# Side-chain replacements in a nanobody against a C40 family peptidase

The target is a C40 family peptidase from Paenibacillus: MKSLGTPYEYGSSRSSTATFDCSDFVRQAYKDALGLTLPADSRQQGDYIKDNGTAVYSIDSLKRGDLVFFMSYKGSSAKSYQGIDKQKQRITHVAIYLGNGQLLHTYSKESGGVIVDQLDGAWVHRFMFGGSVLK

The starting nanobody, numbered sequentially along its chain, is: QVQLQESGGGLVQPGGSLRLSCAASGLTSSWLLMSWYRQAPGKERELVATTISIGGGTQYADSVKGRFTISRDNAKNTVSLQMNSLKPEDTAVYYCNLYKLRGGLIDEYWGQGTQVTVSS

Predicted structure:
């Protein structure tokens, strides 16, 4: 069952302090697997990806293992994001791309666990960029 | 090389139970998630249940929620699927799937599958 989609899921996921918990999951995953300590929050993690030159700005360019960064939820339709310069928005969420349109991420340790979601609906509109943690 | 081996499939009557097991061998570092998928004849492969290493989360398809339970034994690198209250609609080949994070990449592994048949 997908946990993604409607404004009610947005409210749930956004109001659960998911931005901080999502970056903790990413940090823990890379620390456990590689001994690599990523920056503490999603904004700094996004800067890390841009600084290492691996950022991609199209969903079609994402590869399995990439980090994916998202702006704030503003609605379920593309119209809610019309006119927004996504490169100037604040990063509020990060996930690991599993390929085939799937995201691995968490909203918080207290309110929920790590889950697999689809990169569809509002997530597509919120997409800012993604990229590999390795050059 | 990581290899996944499923076991525990078979023929069972409606309302019965089966326990599937998936053993991972050749695993030299931690896995990211392990899942059970199933594929019935003429249908697309579908996700059944997932267990995620960090945070311990589990996810279930709506069609199996409350009837199936995924569990893991990290000491043996195995994941099990307890299937209760089985229905003919659960008939499928069940596949174990593993994602492993390696050097900023995710490697994906599949088992060969085990047949589950629910029939009177």
């Amino acid at each position: 069952m997908k946990s993604l989609g409607t404004p009610y899921e947005y409210g749930s996921s956004r109001s659960s302090t998911a931005t901080f918990d999502c970056s903790d999951f990413v940090r823990q995953a890379y620390k456990d697997a590689l001994g690599l300590t990523l920056p503490a929050d999603s904004r700094q993690q996004g800067d890390y990806i841009k600084d290492n030159g691996t950022a991609v700005y199209s969903i079609d360019s994402l590869k399995r293992g990439d980090l994916v960064f998202f702006m704030s939820y503003k609605g379920s339709s593309a119209k809610s994001y019309q006119g927004i310069d996504k490169q100037k928005q604040r990063i509020t969420h990060v996930a690991i791309y599993l390929g085939n349109g799937q995201l691995l991420h968490t909203y918080s340790k207290e309110s929920g666990g790590v889950i697999v979601d689809q990169l569809d609906g509002a997530w597509v509109h919120r997409f800012m960029f993604g990229g590999s943690v390795l050059k | 090389q990581v290899q996944l081996q499923e076991s525990g499939g078979g023929l069972v009557q409606p309302g019965g139970s089966l326990r599937l097991s998936c053993a991972a061998s050749g695993l030299t570092s931690s896995w990211l998630l392990m899942s059970w998928y199933r594929q019935a004849p003429g249908k697309e492969r579908e996700l059944v249940a997932t267990t995620i290493s960090i945070g311990g989360g589990t996810q279930y398809a709506d069609s199996v929620k409350g009837r199936f339970t995924i569990s893991r034994d990290n000491a043996k690198n195995t994941v099990s699927l307890q299937m209760n209250s089985l229905k003919p609609e659960d008939t499928a080949v069940y596949y174990c799937n593993l994602y492993k994070l390696r050097g900023g990449l995710i490697d994906e592994y599949w088992g060969q599958g085990t047949q589950v048949t629910v029939s009177s």

All structures and binding effects described here are predicted by computation, not measured in a laboratory.

## 1. L33E, I54V and Y99N

With L33E in CDR1, I54V in CDR2 and Y99N in CDR3, predicted affinity decreases relative to the starting design, which serves as the reference. The mutant removes hydrophobic surface from all three loops and adds a negative charge. Neither nanobody settles into a reliable position on the target, so no particular contact can be blamed.

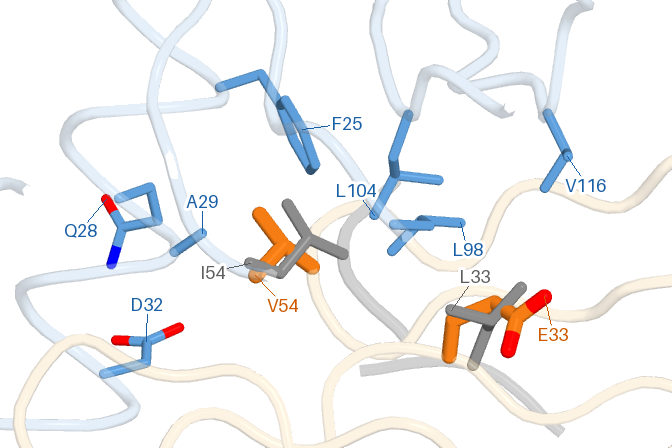
I54V and L33E with target F25, Q28, A29, D32, L98, L104 and V116; in the close-ups, old side chains are gray, new ones orange and target residues blue. The close-ups each come from a single predicted structure, whose polar contacts are dashed; the text counts only contacts that most of the models share.

## 2. I52T

The CDR2 replacement I52T is predicted to be neutral, and the reference stays. The mutant does take up a defined position, with T52 against target V114. Threonine keeps isoleucine's branched shape and offers a methyl group to that valine, but the contact brings no clear advantage.

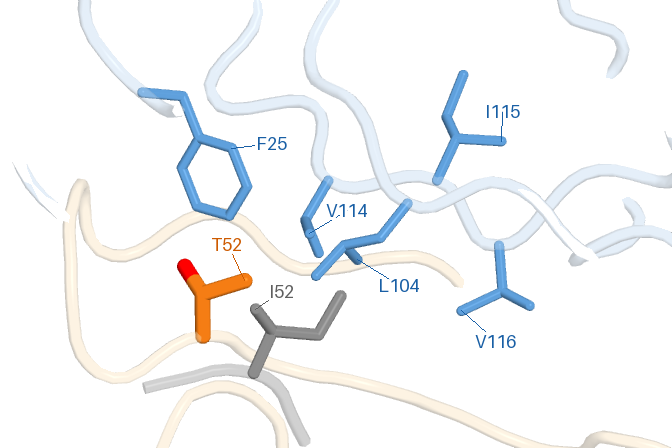
I52T with target F25, L104, V114, I115 and V116.

## 3. I52K, G104Q and L105I

Combining I52K in CDR2 with G104Q and L105I in CDR3 is predicted to be deleterious. Lysine might sit poorly beside target V114, and replacing a glycine restricts the loop's backbone. With the mutant's placement uncertain, both explanations are conjecture.

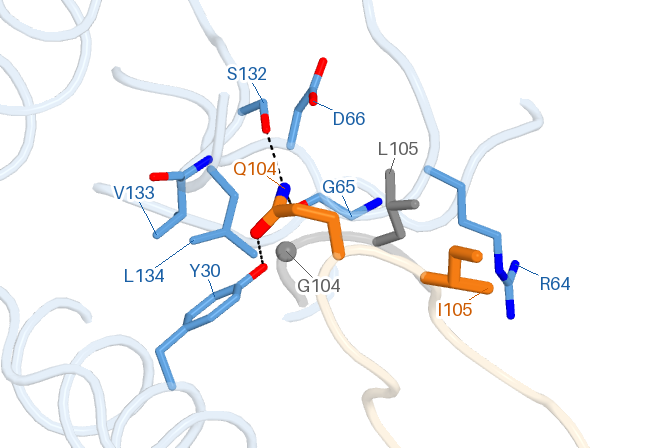
G104Q and L105I with target Y30, R64, G65, D66 and L134.

## 4. L32Y, I54W and L105W

The modelled interface deteriorates under L32Y, I54W and L105W. Each CDR gains a large aromatic ring, yet no dependable binding arrangement emerges. Rings can bury a lot of surface, but only where there is room, and one or more of these may be too bulky.

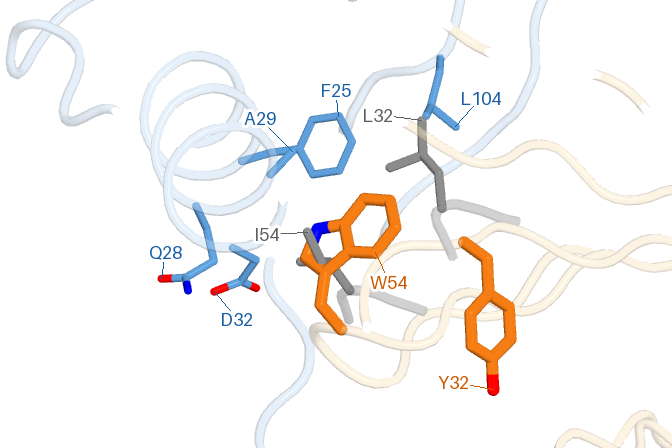
I54W and L32Y with target F25, Q28, A29, D32 and L104.

## 5. L33F

On its own, L33F decreases predicted affinity. The placement remains unresolved, so contacts offer no explanation. Phenylalanine is hydrophobic like leucine, which suggests that size or shape matters at this CDR1 position.

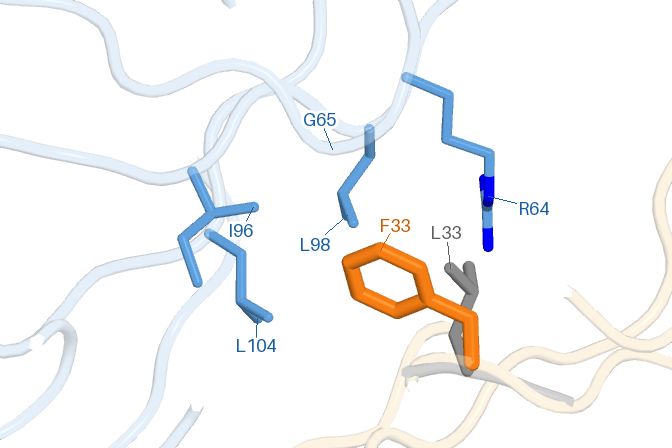
L33F with target R64, G65, I96, L98 and L104, the old binder superimposed on the new pose.

## 6. L32V, L101Q and G103L

This mutant carries L32V in CDR1 and L101Q and G103L in CDR3, and the modelled interface deteriorates. One leucine is shortened, another gives way to a polar side chain, and a third appears in place of a flexible glycine. No trustworthy contacts are available to separate these effects.

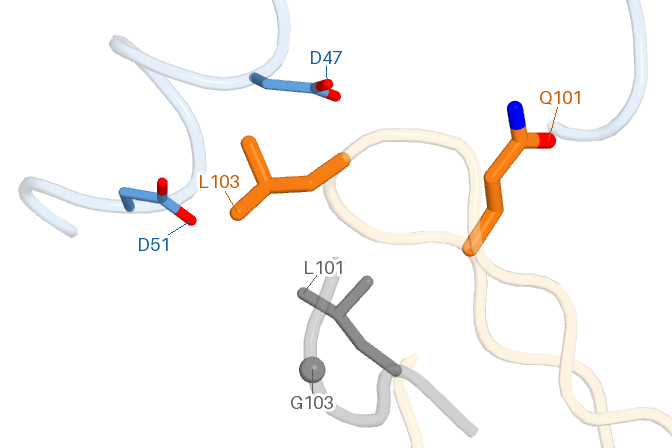
L101Q and G103L with target D47 and D51, the old binder superimposed on the new pose.

## 7. L33H, L101F and E108R

Together, L33H, L101F and E108R are predicted to be deleterious. Two leucines become rings, and a charge near the end of CDR3 flips from negative to positive. The nanobody again lacks a well-defined position, and any of the three could be responsible.

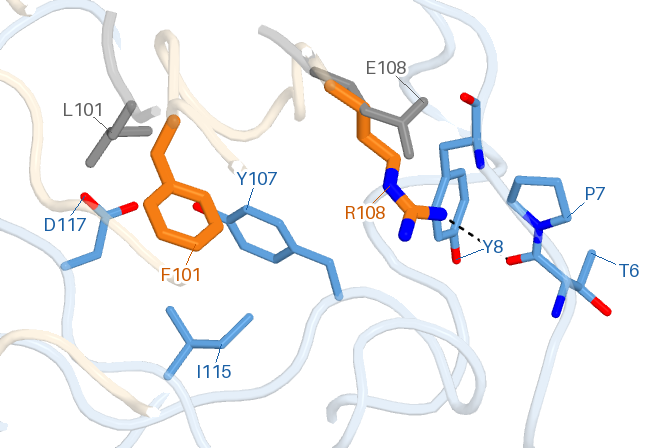
L101F and E108R with target T6, P7, Y8, Y107, I115 and D117, the old binder superimposed on the new pose.

## 8. I54V

I54V alone leaves predicted affinity essentially unchanged and is not kept. The mutant has a defined position, in which V54 rests against the target's helical residues F25, Q28 and A29, a reasonable setting for a small hydrophobic group. This points to L33E, Y99N or the combination as the source of the first mutant's loss.

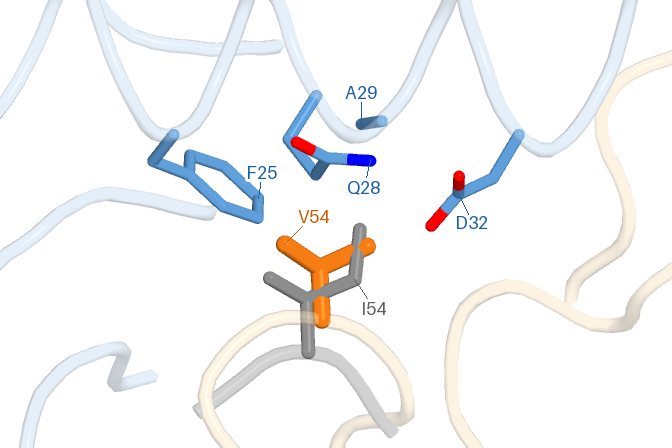
I54V with target F25, Q28, A29 and D32.

## 9. L33Q

Predicted affinity falls with L33Q, and the model yields no reliable contacts. Glutamine is close to leucine in size but polar. Since the larger phenylalanine also fares worse, nanobody position 33 seems to favor a side chain that is both nonpolar and moderate in size.

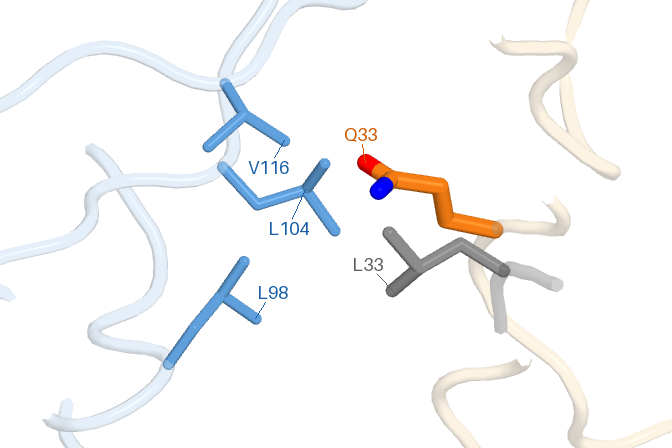
L33Q with target L98, L104 and V116.

## 10. L33E, G103V and L105Q

When L33E is joined by G103V and L105Q in CDR3, the modelled interface deteriorates. The placement is again uncertain. The result fits the pattern that every mutant lacking nanobody L33 has fared worse, although the CDR3 replacements may contribute too.

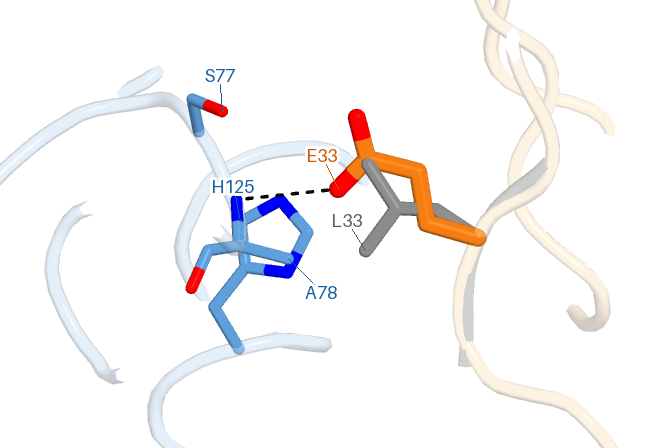
L33E with target S77, A78 and H125, the old binder superimposed on the new pose.

## 11. R102T

The CDR3 replacement R102T is predicted to be beneficial, and this mutant becomes the reference. The nanobody now has a defined position, although T102 only grazes target L34. So light a contact hardly explains the gain. Removing a long, charged side chain may instead let the loop settle against a hydrophobic surface.

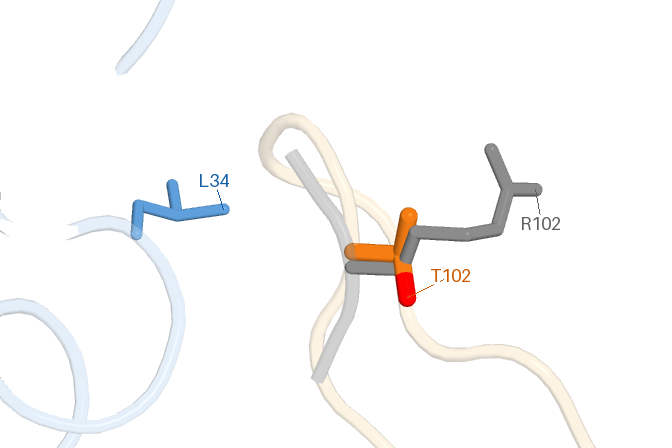
R102T with target L34.

## 12. I52V, G103R and L105G

Adding I52V, G103R and L105G to the R102T reference increases predicted affinity greatly. All three are carried forward in a new reference.

In CDR2, V52 keeps isoleucine's contacts with target L104 and V114 but loses the one with I115. In CDR3, G103 only brushed target L34 and L134, whereas R103 lies against both, plausibly using the hydrocarbon stretch of its side chain. Nanobody L105 had just a glancing contact with target R64, and G105 lightly meets R64 and G65, so little packing is sacrificed and the loop may gain freedom.

CDR1 also makes new contacts. Nanobody S29 rests on target A33 and hydrogen-bonds to its backbone, while nanobody S30 meets target D32. The gain belongs to the three replacements as a group, since none is tested alone.

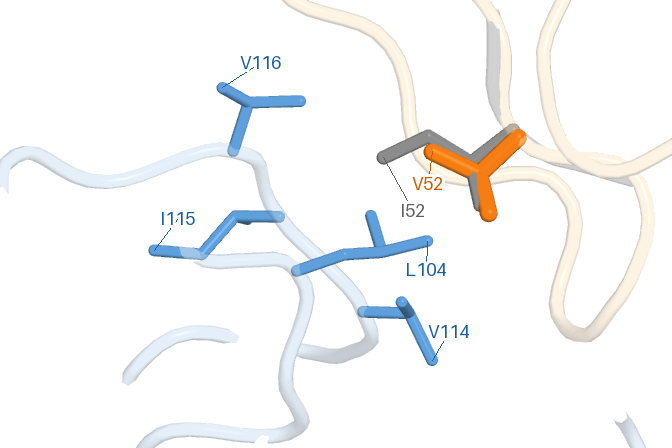
I52V with target L104, V114, I115 and V116.

## 13. S30F, G57D and I106V

The combination of S30F, G57D and I106V is predicted to be deleterious, so the reference stands. Some contacts actually grow. In CDR1, F30 reaches target A33 as well as D32. In CDR2, where G57 only skimmed target V114, D57 contacts G113 and V114 and hydrogen-bonds to the V114 backbone.

However, shortening nanobody I106 loses target L98 while keeping R64 and G65, and nanobody S29 loses both its hydrogen bond and its packing with target A33. Weaker hydrophobic packing, or the cost of partly burying an aspartate, could outweigh the additions.

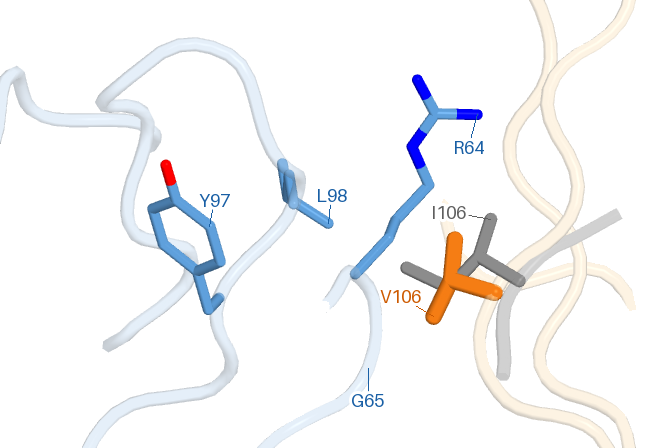
I106V with target R64, G65, Y97 and L98.

## 14. S29G

S29G in CDR1 is predicted to be neutral and is not adopted. The serine's packing and hydrogen bond with target A33 disappear, and glycine makes no lasting contact in their place. That bond therefore seems to be worth little, perhaps because water can satisfy the same groups. It is unlikely by itself to explain mutant 12's gain or mutant 13's loss.

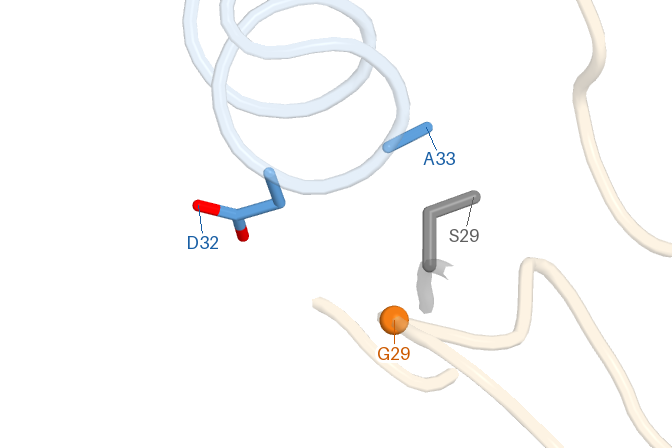
S29G with target D32 and A33.

## 15. I54V

In the current reference, I54V makes no appreciable difference to predicted affinity, and isoleucine stays. Both side chains contact target F25, Q28 and A29. As in mutant 8, the extra carbon of isoleucine appears dispensable.

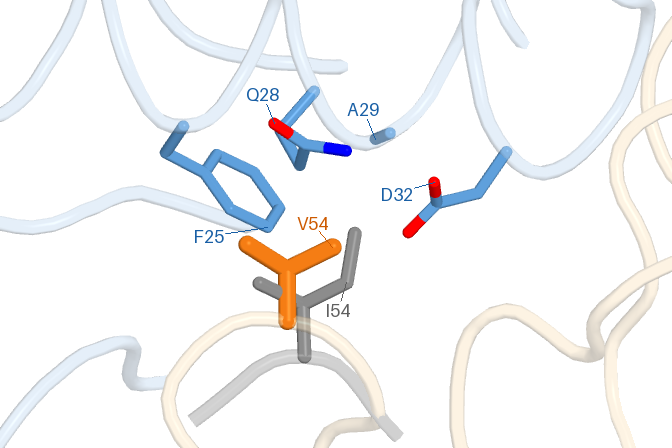
I54V with target F25, Q28, A29 and D32.

## What the predictions favor against this target

The best design is mutant 12, which carries I52V, R102T, G103R and L105G. Its interface is modelled with confidence, and its predicted affinity is far above that of the starting nanobody.

Its sequence is: QVQLQESGGGLVQPGGSLRLSCAASGLTSSWLLMSWYRQAPGKERELVATTVSIGGGTQYADSVKGRFTISRDNAKNTVSLQMNSLKPEDTAVYYCNLYKLTRGGIDEYWGQGTQVTVSS

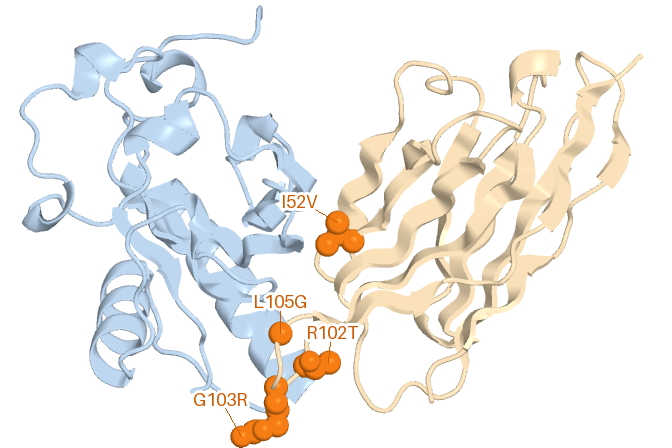
The whole final complex, with the target pale blue, the binder pale orange and the side chains that differ from the start as orange spheres.

The predictions favor medium-sized aliphatic side chains over the target's hydrophobic strands. Nanobody L32 and V52 cover target L104, with V52 also on V114, while nanobody L33 and I106 meet target L98. Leucine at position 33 has the most direct support, since both phenylalanine and glutamine are predicted to weaken binding there.

On the helical side, isoleucine or valine at nanobody position 54 suits target F25, Q28 and A29, and nanobody L101 lies against target A29, Y30 and A33. In CDR3, threonine is favored over arginine at 102. A long side chain at 103, reaching target L34 and L134, belongs to the best combination, as does glycine at 105.

Polar contacts complete the modelled interface, though none of the following is tested in isolation. Target R64 forms a salt bridge with nanobody E108 and a hydrogen bond with Y99, whose ring also meets target L98. Nanobody Q59 contacts target I115 and V116 and hydrogen-bonds to the V116 backbone. The hydrogen bond from nanobody S29 appears optional.

The predictions argue against polar or aromatic replacements at nanobody position 33. With less certainty, because the evidence comes from combined replacements, they also discourage crowding the loops with large rings, placing lysine at 52, shortening I106, or giving up L101 or the partners of target R64.